Biochemist: The target is a LytTR family transcriptional regulator from a Chitinophagaceae bacterium, possibly just one domain of it. The site spans its N-terminal stretch and a helical patch further along. The binder is a nanobody, numbered sequentially along its chain.

Target: MQWKEGKEEVRIAHPTDFYPKKMILKQGTRNYLLDTKDIVYCYSQNKVVYIVDANNQKYISDKSLLRLETELDPRSFFKANRTQIINFNFIRSFVTHERSKMKVEMKALAKDQTILISQTRVNAFRQWLYQQL

Starting nanobody: QVQLQESGGGLVQAGGSLRLSCTYSGQTSGIVLMGWFRQAPGKERETVATIAWSNGNAQYADAVKGRFTISRDNAKDTVYLEMNSLKPEDTAVYYCASIIYEGGRYYADNWGQGTQVTVSS

This is the structural model for those sequences.
Amino acid sequence: MQWKEGKEEVRIAHPTDFYPKKMILKQGTRNYLLDTKDIVYCYSQNKVVYIVDANNQKYISDKSLLRLETELDPRSFFKANRTQIINFNFIRSFVTHERSKMKVEMKALAKDQTILISQTRVNAFRQWLYQQL
Amino acid sequence: QVQLQESGGGLVQAGGSLRLSCTYSGQTSGIVLMGWFRQAPGKERETVATIAWSNGNAQYADAVKGRFTISRDNAKDTVYLEMNSLKPEDTAVYYCASIIYEGGRYYADNWGQGTQVTVSS
Repeated sequence: MQWKEGKEEVRIAHPTDFYPKKMILKQGTRNYLLDTKDIVYCYSQNKVVYIVDANNQKYISDKSLLRLETELDPRSFFKANRTQIINFNFIRSFVTHERSKMKVEMKALAKDQTILISQTRVNAFRQWLYQQL
Repeated sequence: QVQLQESGGGLVQAGGSLRLSCTYSGQTSGIVLMGWFRQAPGKERETVATIAWSNGNAQYADAVKGRFTISRDNAKDTVYLEMNSLKPEDTAVYYCASIIYEGGRYYADNWGQGTQVTVSS
């Protein structure tokens, strides 16, 4: 049996070029052009998908959360649970919540918005955070 | 952990074409890119092409742009490297790898066994 060497660092020239930098949202006849870096979080409520930006403006998305997860850069975006995707750059704090979950506070959200990392996602969330540091 | 197996290498004359295949199986969670790499005798291993796991967008080394195409077929669990207009300088062992993002850096963390491509003049 051969000992396999561990991971080998590789250089990626333009990593942001794999993912769109902007997103176009339509409501009626008006188009909204949003930089993906300004997305604080995305969520699904009553089968409608919303996108919230850094100015606390809310948009309705014609894309499912599943599709948004594939289009948004996974270095910056994490699907916290079935209904929420969050942006690393807007995480203010996090704390253990109700025995095995994690509560995340986002910088730009109103205080009555709760981001919960489900019990089954907590280890993935910690690994994802570590990968950023 | 993902397992990777390359195939499709061989001997070809300059100007010819080959298609390499990389079949993957097992755990794919955490993969952000798949890549083709190559190592010529006496040289360090170099990146040839990468493809984003989630959306299929691709990047290429300057030496192969316009001649090589990376693609992924999710139905067959396979990543391809179509190589056209081959040159003797393309002679190398070609490796497929899965790529993760960790600590602000990209790492190839699983490798196939490699497949030899030899381009004769």

Structural biologist: Every structure and binding outcome here is predicted, not measured.

Biochemist: What impact does L33A/Y106N have on binding strength?

Structural biologist: Predicted strength decreases, so the starting design stays. The binder's Leu33, in CDR1, lies against target Ile12 and Phe18. Its Tyr106, in CDR3, covers target Ile12 and Pro15, hydrogen-bonds to Arg75 and pairs backbones with Val10. Both substitutions remove hydrophobic surface, but the mutant has no reliable placement, and I cannot separate their effects.

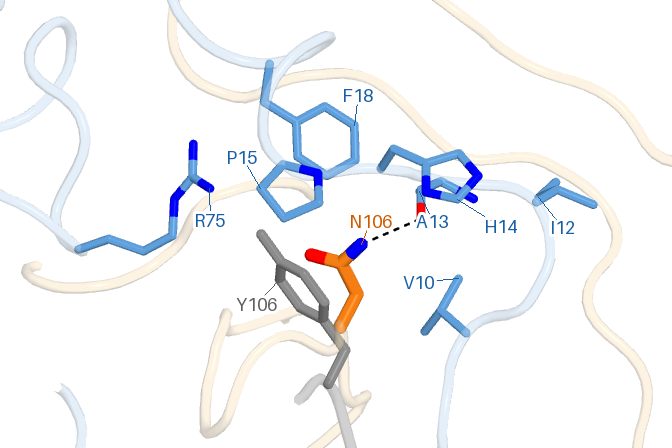
Y106N near target Val10, Ile12, Pro15 and Arg75, with the old side chain gray, the new one orange and target residues blue. Each close-up shows one of several predicted models, with close polar atoms joined by dashes; the description keeps to bonds found in a majority of the models.

Biochemist: How does Y106A alone alter recognition?

Structural biologist: Predicted recognition worsens, again without a dependable pose. Alanine could still pair backbones with target Val10, so the likely loss is the tyrosine side chain, which covers Ile12 and Pro15.

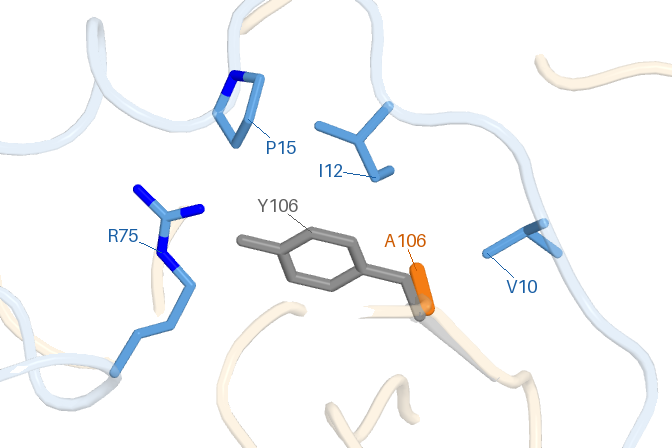
Y106A laid onto the earlier pose, with target Val10, Ile12, Pro15 and Arg75.

Biochemist: Does G30R/N55T make the association less stable?

Structural biologist: No, it is predicted to become more stable, and this is now the best design so far. In CDR2, Asn55 touches target Tyr19 and hydrogen-bonds to the Phe18 backbone. Thr55 bonds to the Asp17 backbone instead and nestles against Phe18, Tyr19 and Pro20. In CDR1, Gly30 has no steady contact, and Arg30 only grazes target Thr70. The pose shifts, and the binder's Thr28 backbone reaches target Arg67. Threonine has the richer contacts, but either substitution could drive the gain.

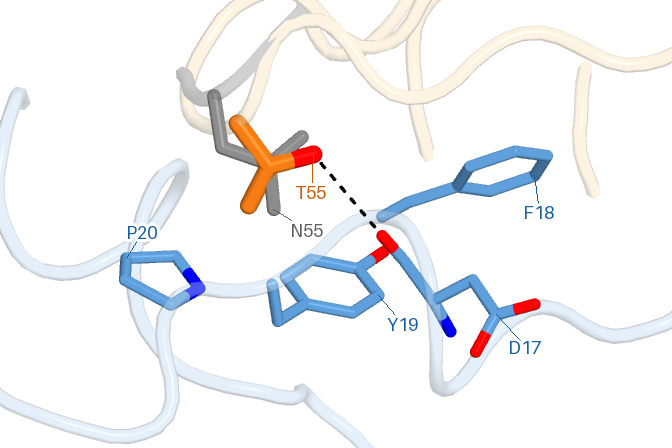
N55T with target Asp17, Phe18, Tyr19 and Pro20, the old binder laid onto the new pose.

Biochemist: Does I99Y strengthen the binder's hold?

Structural biologist: No, predicted binding gets much weaker. Ile99, in CDR3, rests on target Val10, a compact aliphatic pairing. The mutant has no trustworthy pose, perhaps because a long, rigid tyrosine will not fit there.

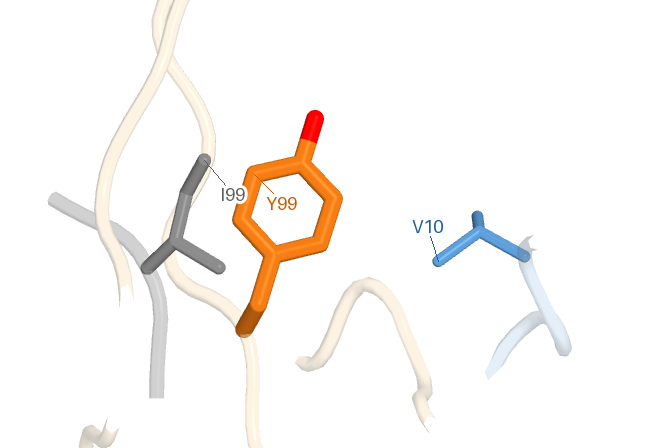
I99Y beside target Val10.

Biochemist: What does T55Q do to binding strength?

Structural biologist: Computed strength decreases. Gln55 keeps target Pro20 and finds a hydrogen bond to Glu71, but gives up threonine's contacts with Phe18, Tyr19 and the Asp17 backbone. A short, branched side chain seems to suit this loop better than one that reaches past it.

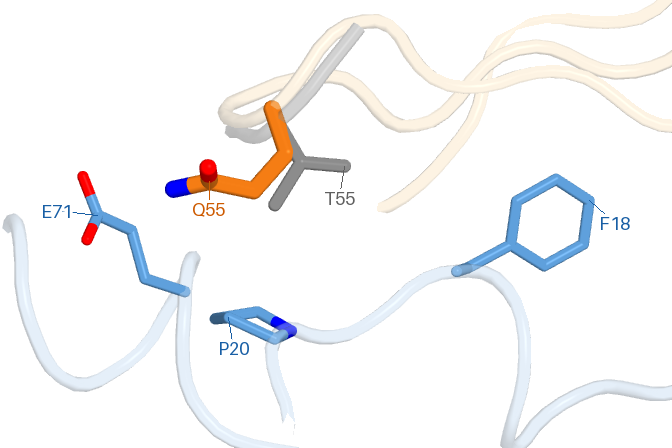
T55Q with target Phe18, Pro20 and Glu71, the old binder laid onto the new pose.

Biochemist: How does L33Y/Y107H change recognition?

Structural biologist: It worsens sharply in the prediction, leaving no clear placement. Tyrosine at binder position 33 might crowd target Ile12 and Phe18. In CDR3, histidine offers less surface than Tyr107 to lay along target Lys7, Glu8 and Glu9. Either could be responsible.

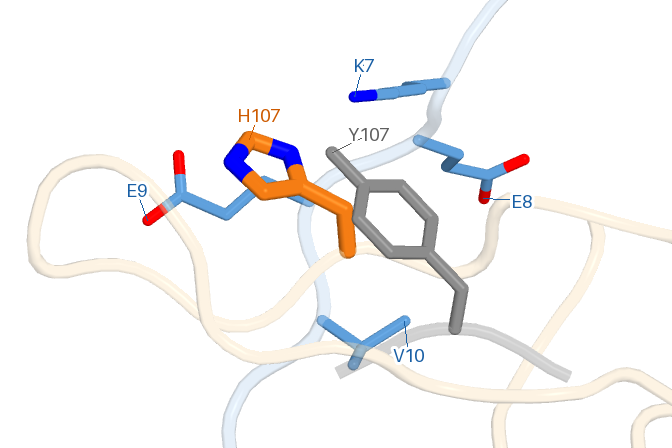
Y107H with target Lys7, Glu8, Glu9 and Val10.

Biochemist: Does S29T destabilise the complex?

Structural biologist: No, predicted stability is about the same, and serine stays. Ser29, in CDR1, hydrogen-bonds through its backbone to target Arg67, whereas Thr29, with its extra methyl, leans on Leu66. The binder's Gln59 also loses a bond to the target's Ala13 backbone. The changes apparently balance.

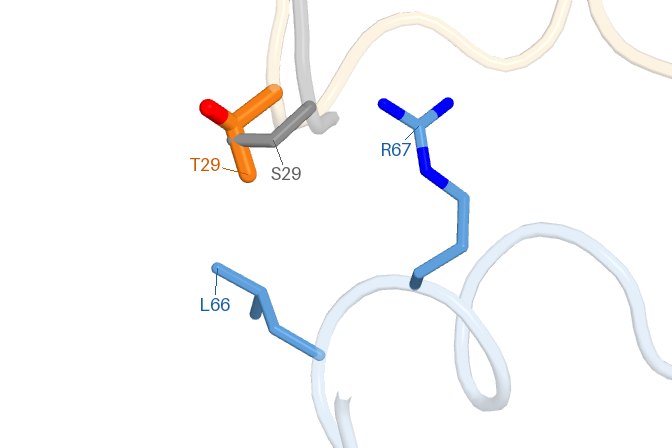
S29T beside target Leu66 and Arg67.

Biochemist: Does E102I/Y106F tighten the hold?

Structural biologist: No, binding is predicted to be far weaker, with no settled pose. In CDR3, isoleucine cannot make Glu102's salt bridge to target Lys7, and phenylalanine lacks the hydroxyl with which Tyr106 now bonds to target Tyr19. This mutant cannot tell us which matters more.

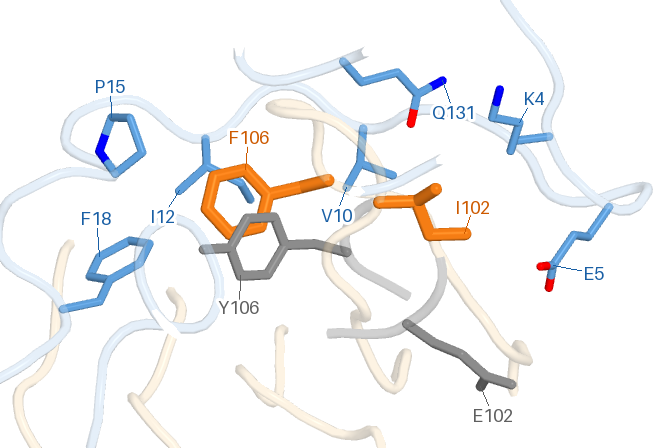
E102I/Y106F with target residues including Val10, Ile12, Pro15 and Gln131.

Biochemist: What is the impact of S54K/R105G?

Structural biologist: Predicted binding strength is essentially unaffected, and neither is kept. In CDR2, Ser54 touches target Pro20 and Glu71, while Lys54 retains only Glu71. In CDR3, glycine gives up Arg105's salt bridge to target Glu9. New contacts from the binder's Val32 and Tyr106 to target Phe18 may compensate. That bridge looks dispensable, at least in this combination.

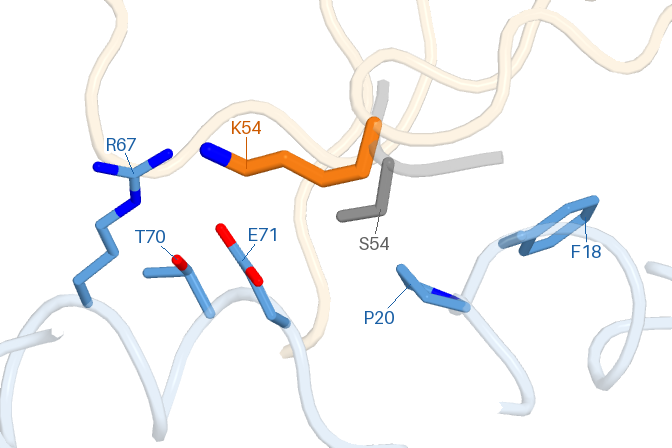
S54K with target Phe18, Pro20, Arg67, Thr70 and Glu71.

Biochemist: How does S29T/N57D affect recognition?

Structural biologist: Modelled recognition becomes much worse, and no pose is convincing. S29T alone changes little, so suspicion falls on N57D or the combination. Asn57, in CDR2, hydrogen-bonds to the backbone of target Asp17. Aspartate lacks the amide donor and would bring like charges together.

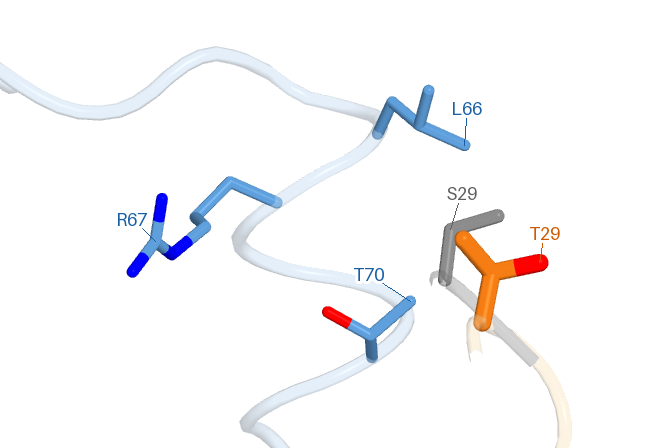
S29T, from S29T/N57D, with target Leu66, Arg67 and Thr70.

Biochemist: Does W53F make the association less stable?

Structural biologist: Yes, the prediction is less stable. Trp53, in CDR2, only brushes target Arg67, and Phe53 has no consistent contact, which explains little. However, the binder's Thr55 loses its packing against target Phe18 and Tyr19, so tryptophan may help by shaping the loop.

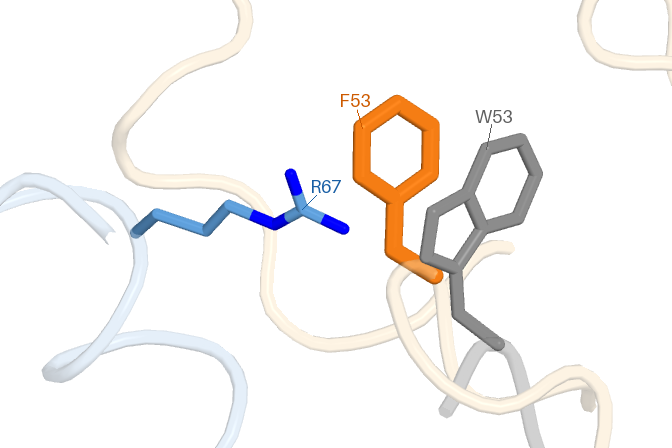
W53F near target Arg67.

Biochemist: Does W53Q/Y106R strengthen binding?

Structural biologist: No, predicted binding drops steeply, and the binder cannot be placed with confidence. Both positions have already fared poorly when changed alone. Glutamine removes the CDR2 ring, and arginine sets a charge against nonpolar target Ile12 and Pro15. Both may contribute.

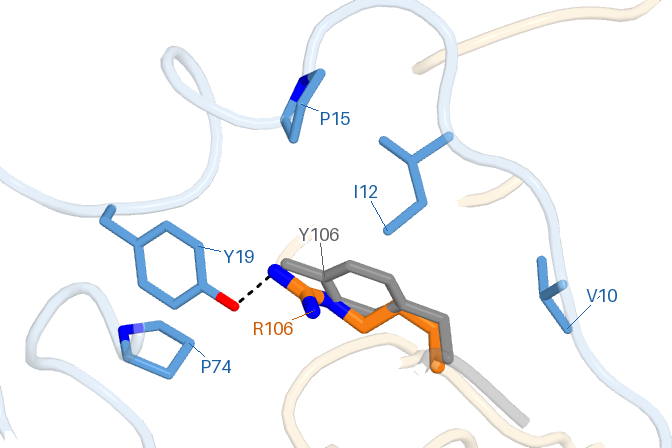
Y106R, from W53Q/Y106R, with target Val10, Ile12, Pro15, Tyr19 and Pro74.

Biochemist: What impact does A52G/R105K have?

Structural biologist: Predicted strength increases, making this the best design so far. Lys105 preserves arginine's salt bridge to target Glu9 and also touches Gln131. In CDR2, Ala52 presses on target Phe18, while Gly52 scarcely meets it. The binder's Thr50 now contacts that ring, and Thr55 bonds to its backbone. Removing the methyl may let the loop settle, though neither substitution is tested alone.

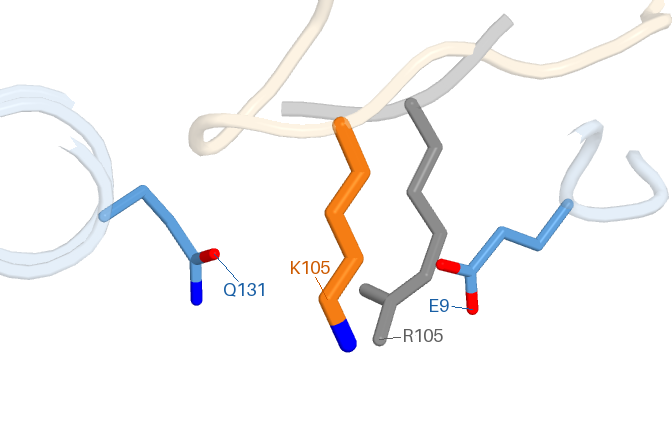
R105K, from A52G/R105K, with target Glu9 and Gln131.

Biochemist: How does S29D alter recognition?

Structural biologist: Predicted recognition improves, and Asp29 joins the best design so far. Ser29 by now only skims target Thr70, whereas Asp29 rests on Leu66. Threonine reaches Leu66 too, without benefit, so that contact is an incomplete explanation. A negative charge near target Arg67 may help, although no salt bridge appears.

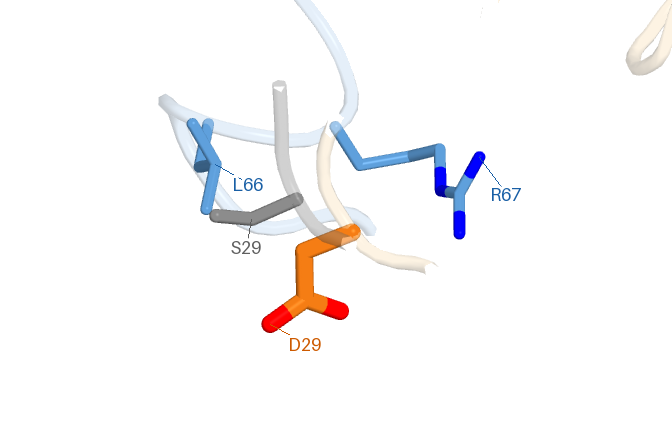
S29D beside target Leu66 and Arg67.

Biochemist: Does Y106F by itself destabilise the association?

Structural biologist: Yes, computed stability falls. Phe106 keeps the backbone pairing with target Val10 and the packing on Ile12 and Pro15, losing just the hydrogen bond to Tyr19. That suggests the hydroxyl contributes in its own right.

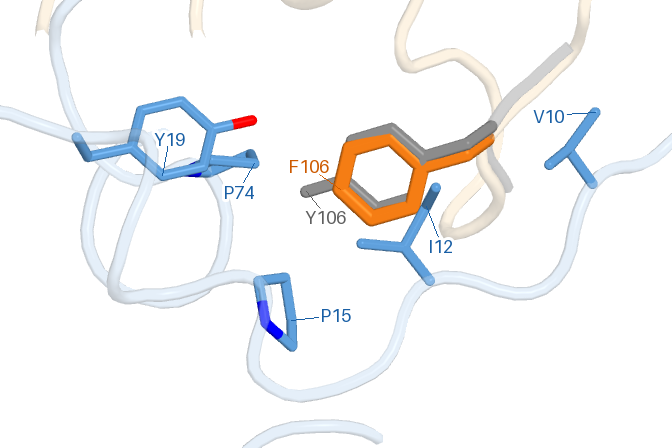
Y106F with target Val10, Ile12, Pro15, Tyr19 and Pro74.

Biochemist: Does L33A alone strengthen the hold?

Structural biologist: Yes, it strengthens predicted binding and becomes the best design so far. Ala33 lets go of target Ile12 but keeps Phe18. The binder's Val32 moves from target Tyr19 to Phe18, and the backbones of Asp29 and Ile31 bond to target Thr70 and Arg67, respectively. A smaller side chain probably lets CDR1 sit closer. The setback with L33A/Y106N may therefore reflect the lost tyrosine, although the surrounding design differs.

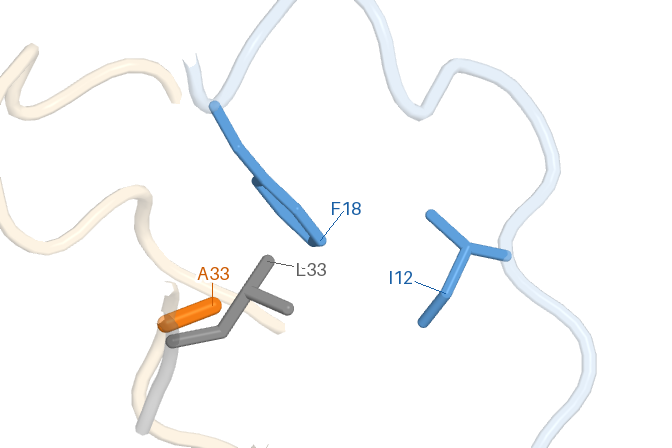
L33A with target Ile12 and Phe18.

Biochemist: What does S54A do to binding strength?

Structural biologist: It is predicted to be about unchanged, so Ser54 stays. Alanine keeps the contacts with target Pro20 and Glu71 but drops serine's hydrogen bond to Arg67. That bond seems to add little, perhaps because water serves as well.

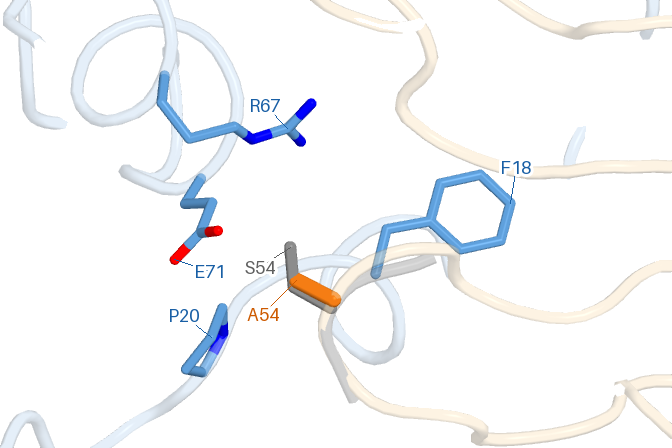
S54A with target Phe18, Pro20, Arg67 and Glu71.

Biochemist: How does N57A alter recognition?

Structural biologist: Predicted recognition hardly changes, and Asn57 stays. Alanine still touches target Asp17 but loses the bond to its backbone. The trouble with S29T/N57D therefore looks more like charge repulsion than a missing hydrogen bond.

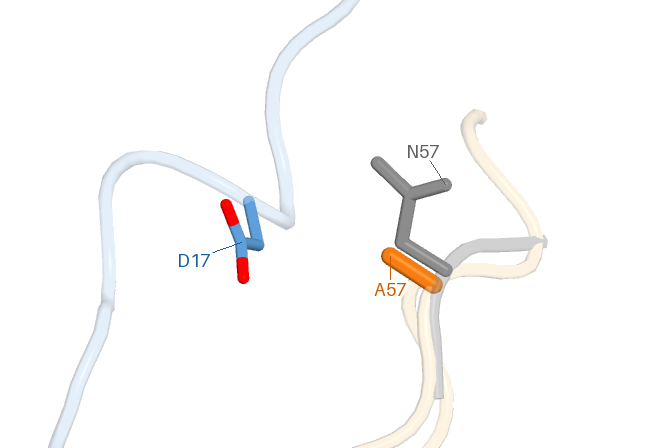
N57A beside target Asp17.

Biochemist: Which design comes out best overall?

Structural biologist: The one carrying S29D/G30R/L33A/A52G/N55T/R105K. It is predicted to bind far better than the start, with a confidently modelled interface.

Final nanobody: QVQLQESGGGLVQAGGSLRLSCTYSGQTDRIVAMGWFRQAPGKERETVATIGWSTGNAQYADAVKGRFTISRDNAKDTVYLEMNSLKPEDTAVYYCASIIYEGGKYYADNWGQGTQVTVSS

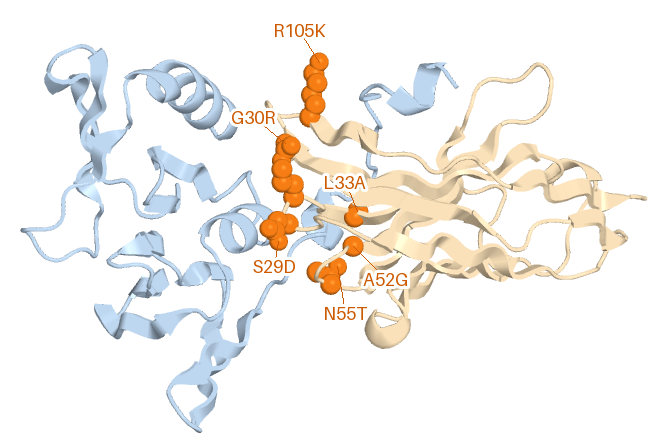
The final complex, target pale blue and binder pale orange, with side chains that differ from the start as orange spheres.

Biochemist: So what does this target want from a binder?

Structural biologist: The predictions favor a CDR3 lying along the target's N-terminal stretch, pairing backbones with Glu8 and Val10. Binder position 106 wants tyrosine, with its ring on target Ile12, Pro15 and Phe18 and its hydroxyl on Tyr19. Position 99 prefers isoleucine to tyrosine. Tyr107 lines target Lys7 through Glu9, while Glu102 and Lys105 complement Lys7 and Glu9, though none of those positions is tested alone. The framework contributes too, with Phe37 on target Val10 and Arg45 bridging to Glu8.

Around target Phe18, the predictions favor compact binder residues: Ala33, Thr55 and possibly Gly52. They also favor Asp29 by the target's Leu66 and Arg67, and Trp53, perhaps as loop support. Binder positions 54 and 57 each tolerate alanine. They argue against replacing Tyr106 or Trp53, putting tyrosine at 99 or glutamine at 55 and, less certainly, adding bulk at 33 or an acid facing target Asp17.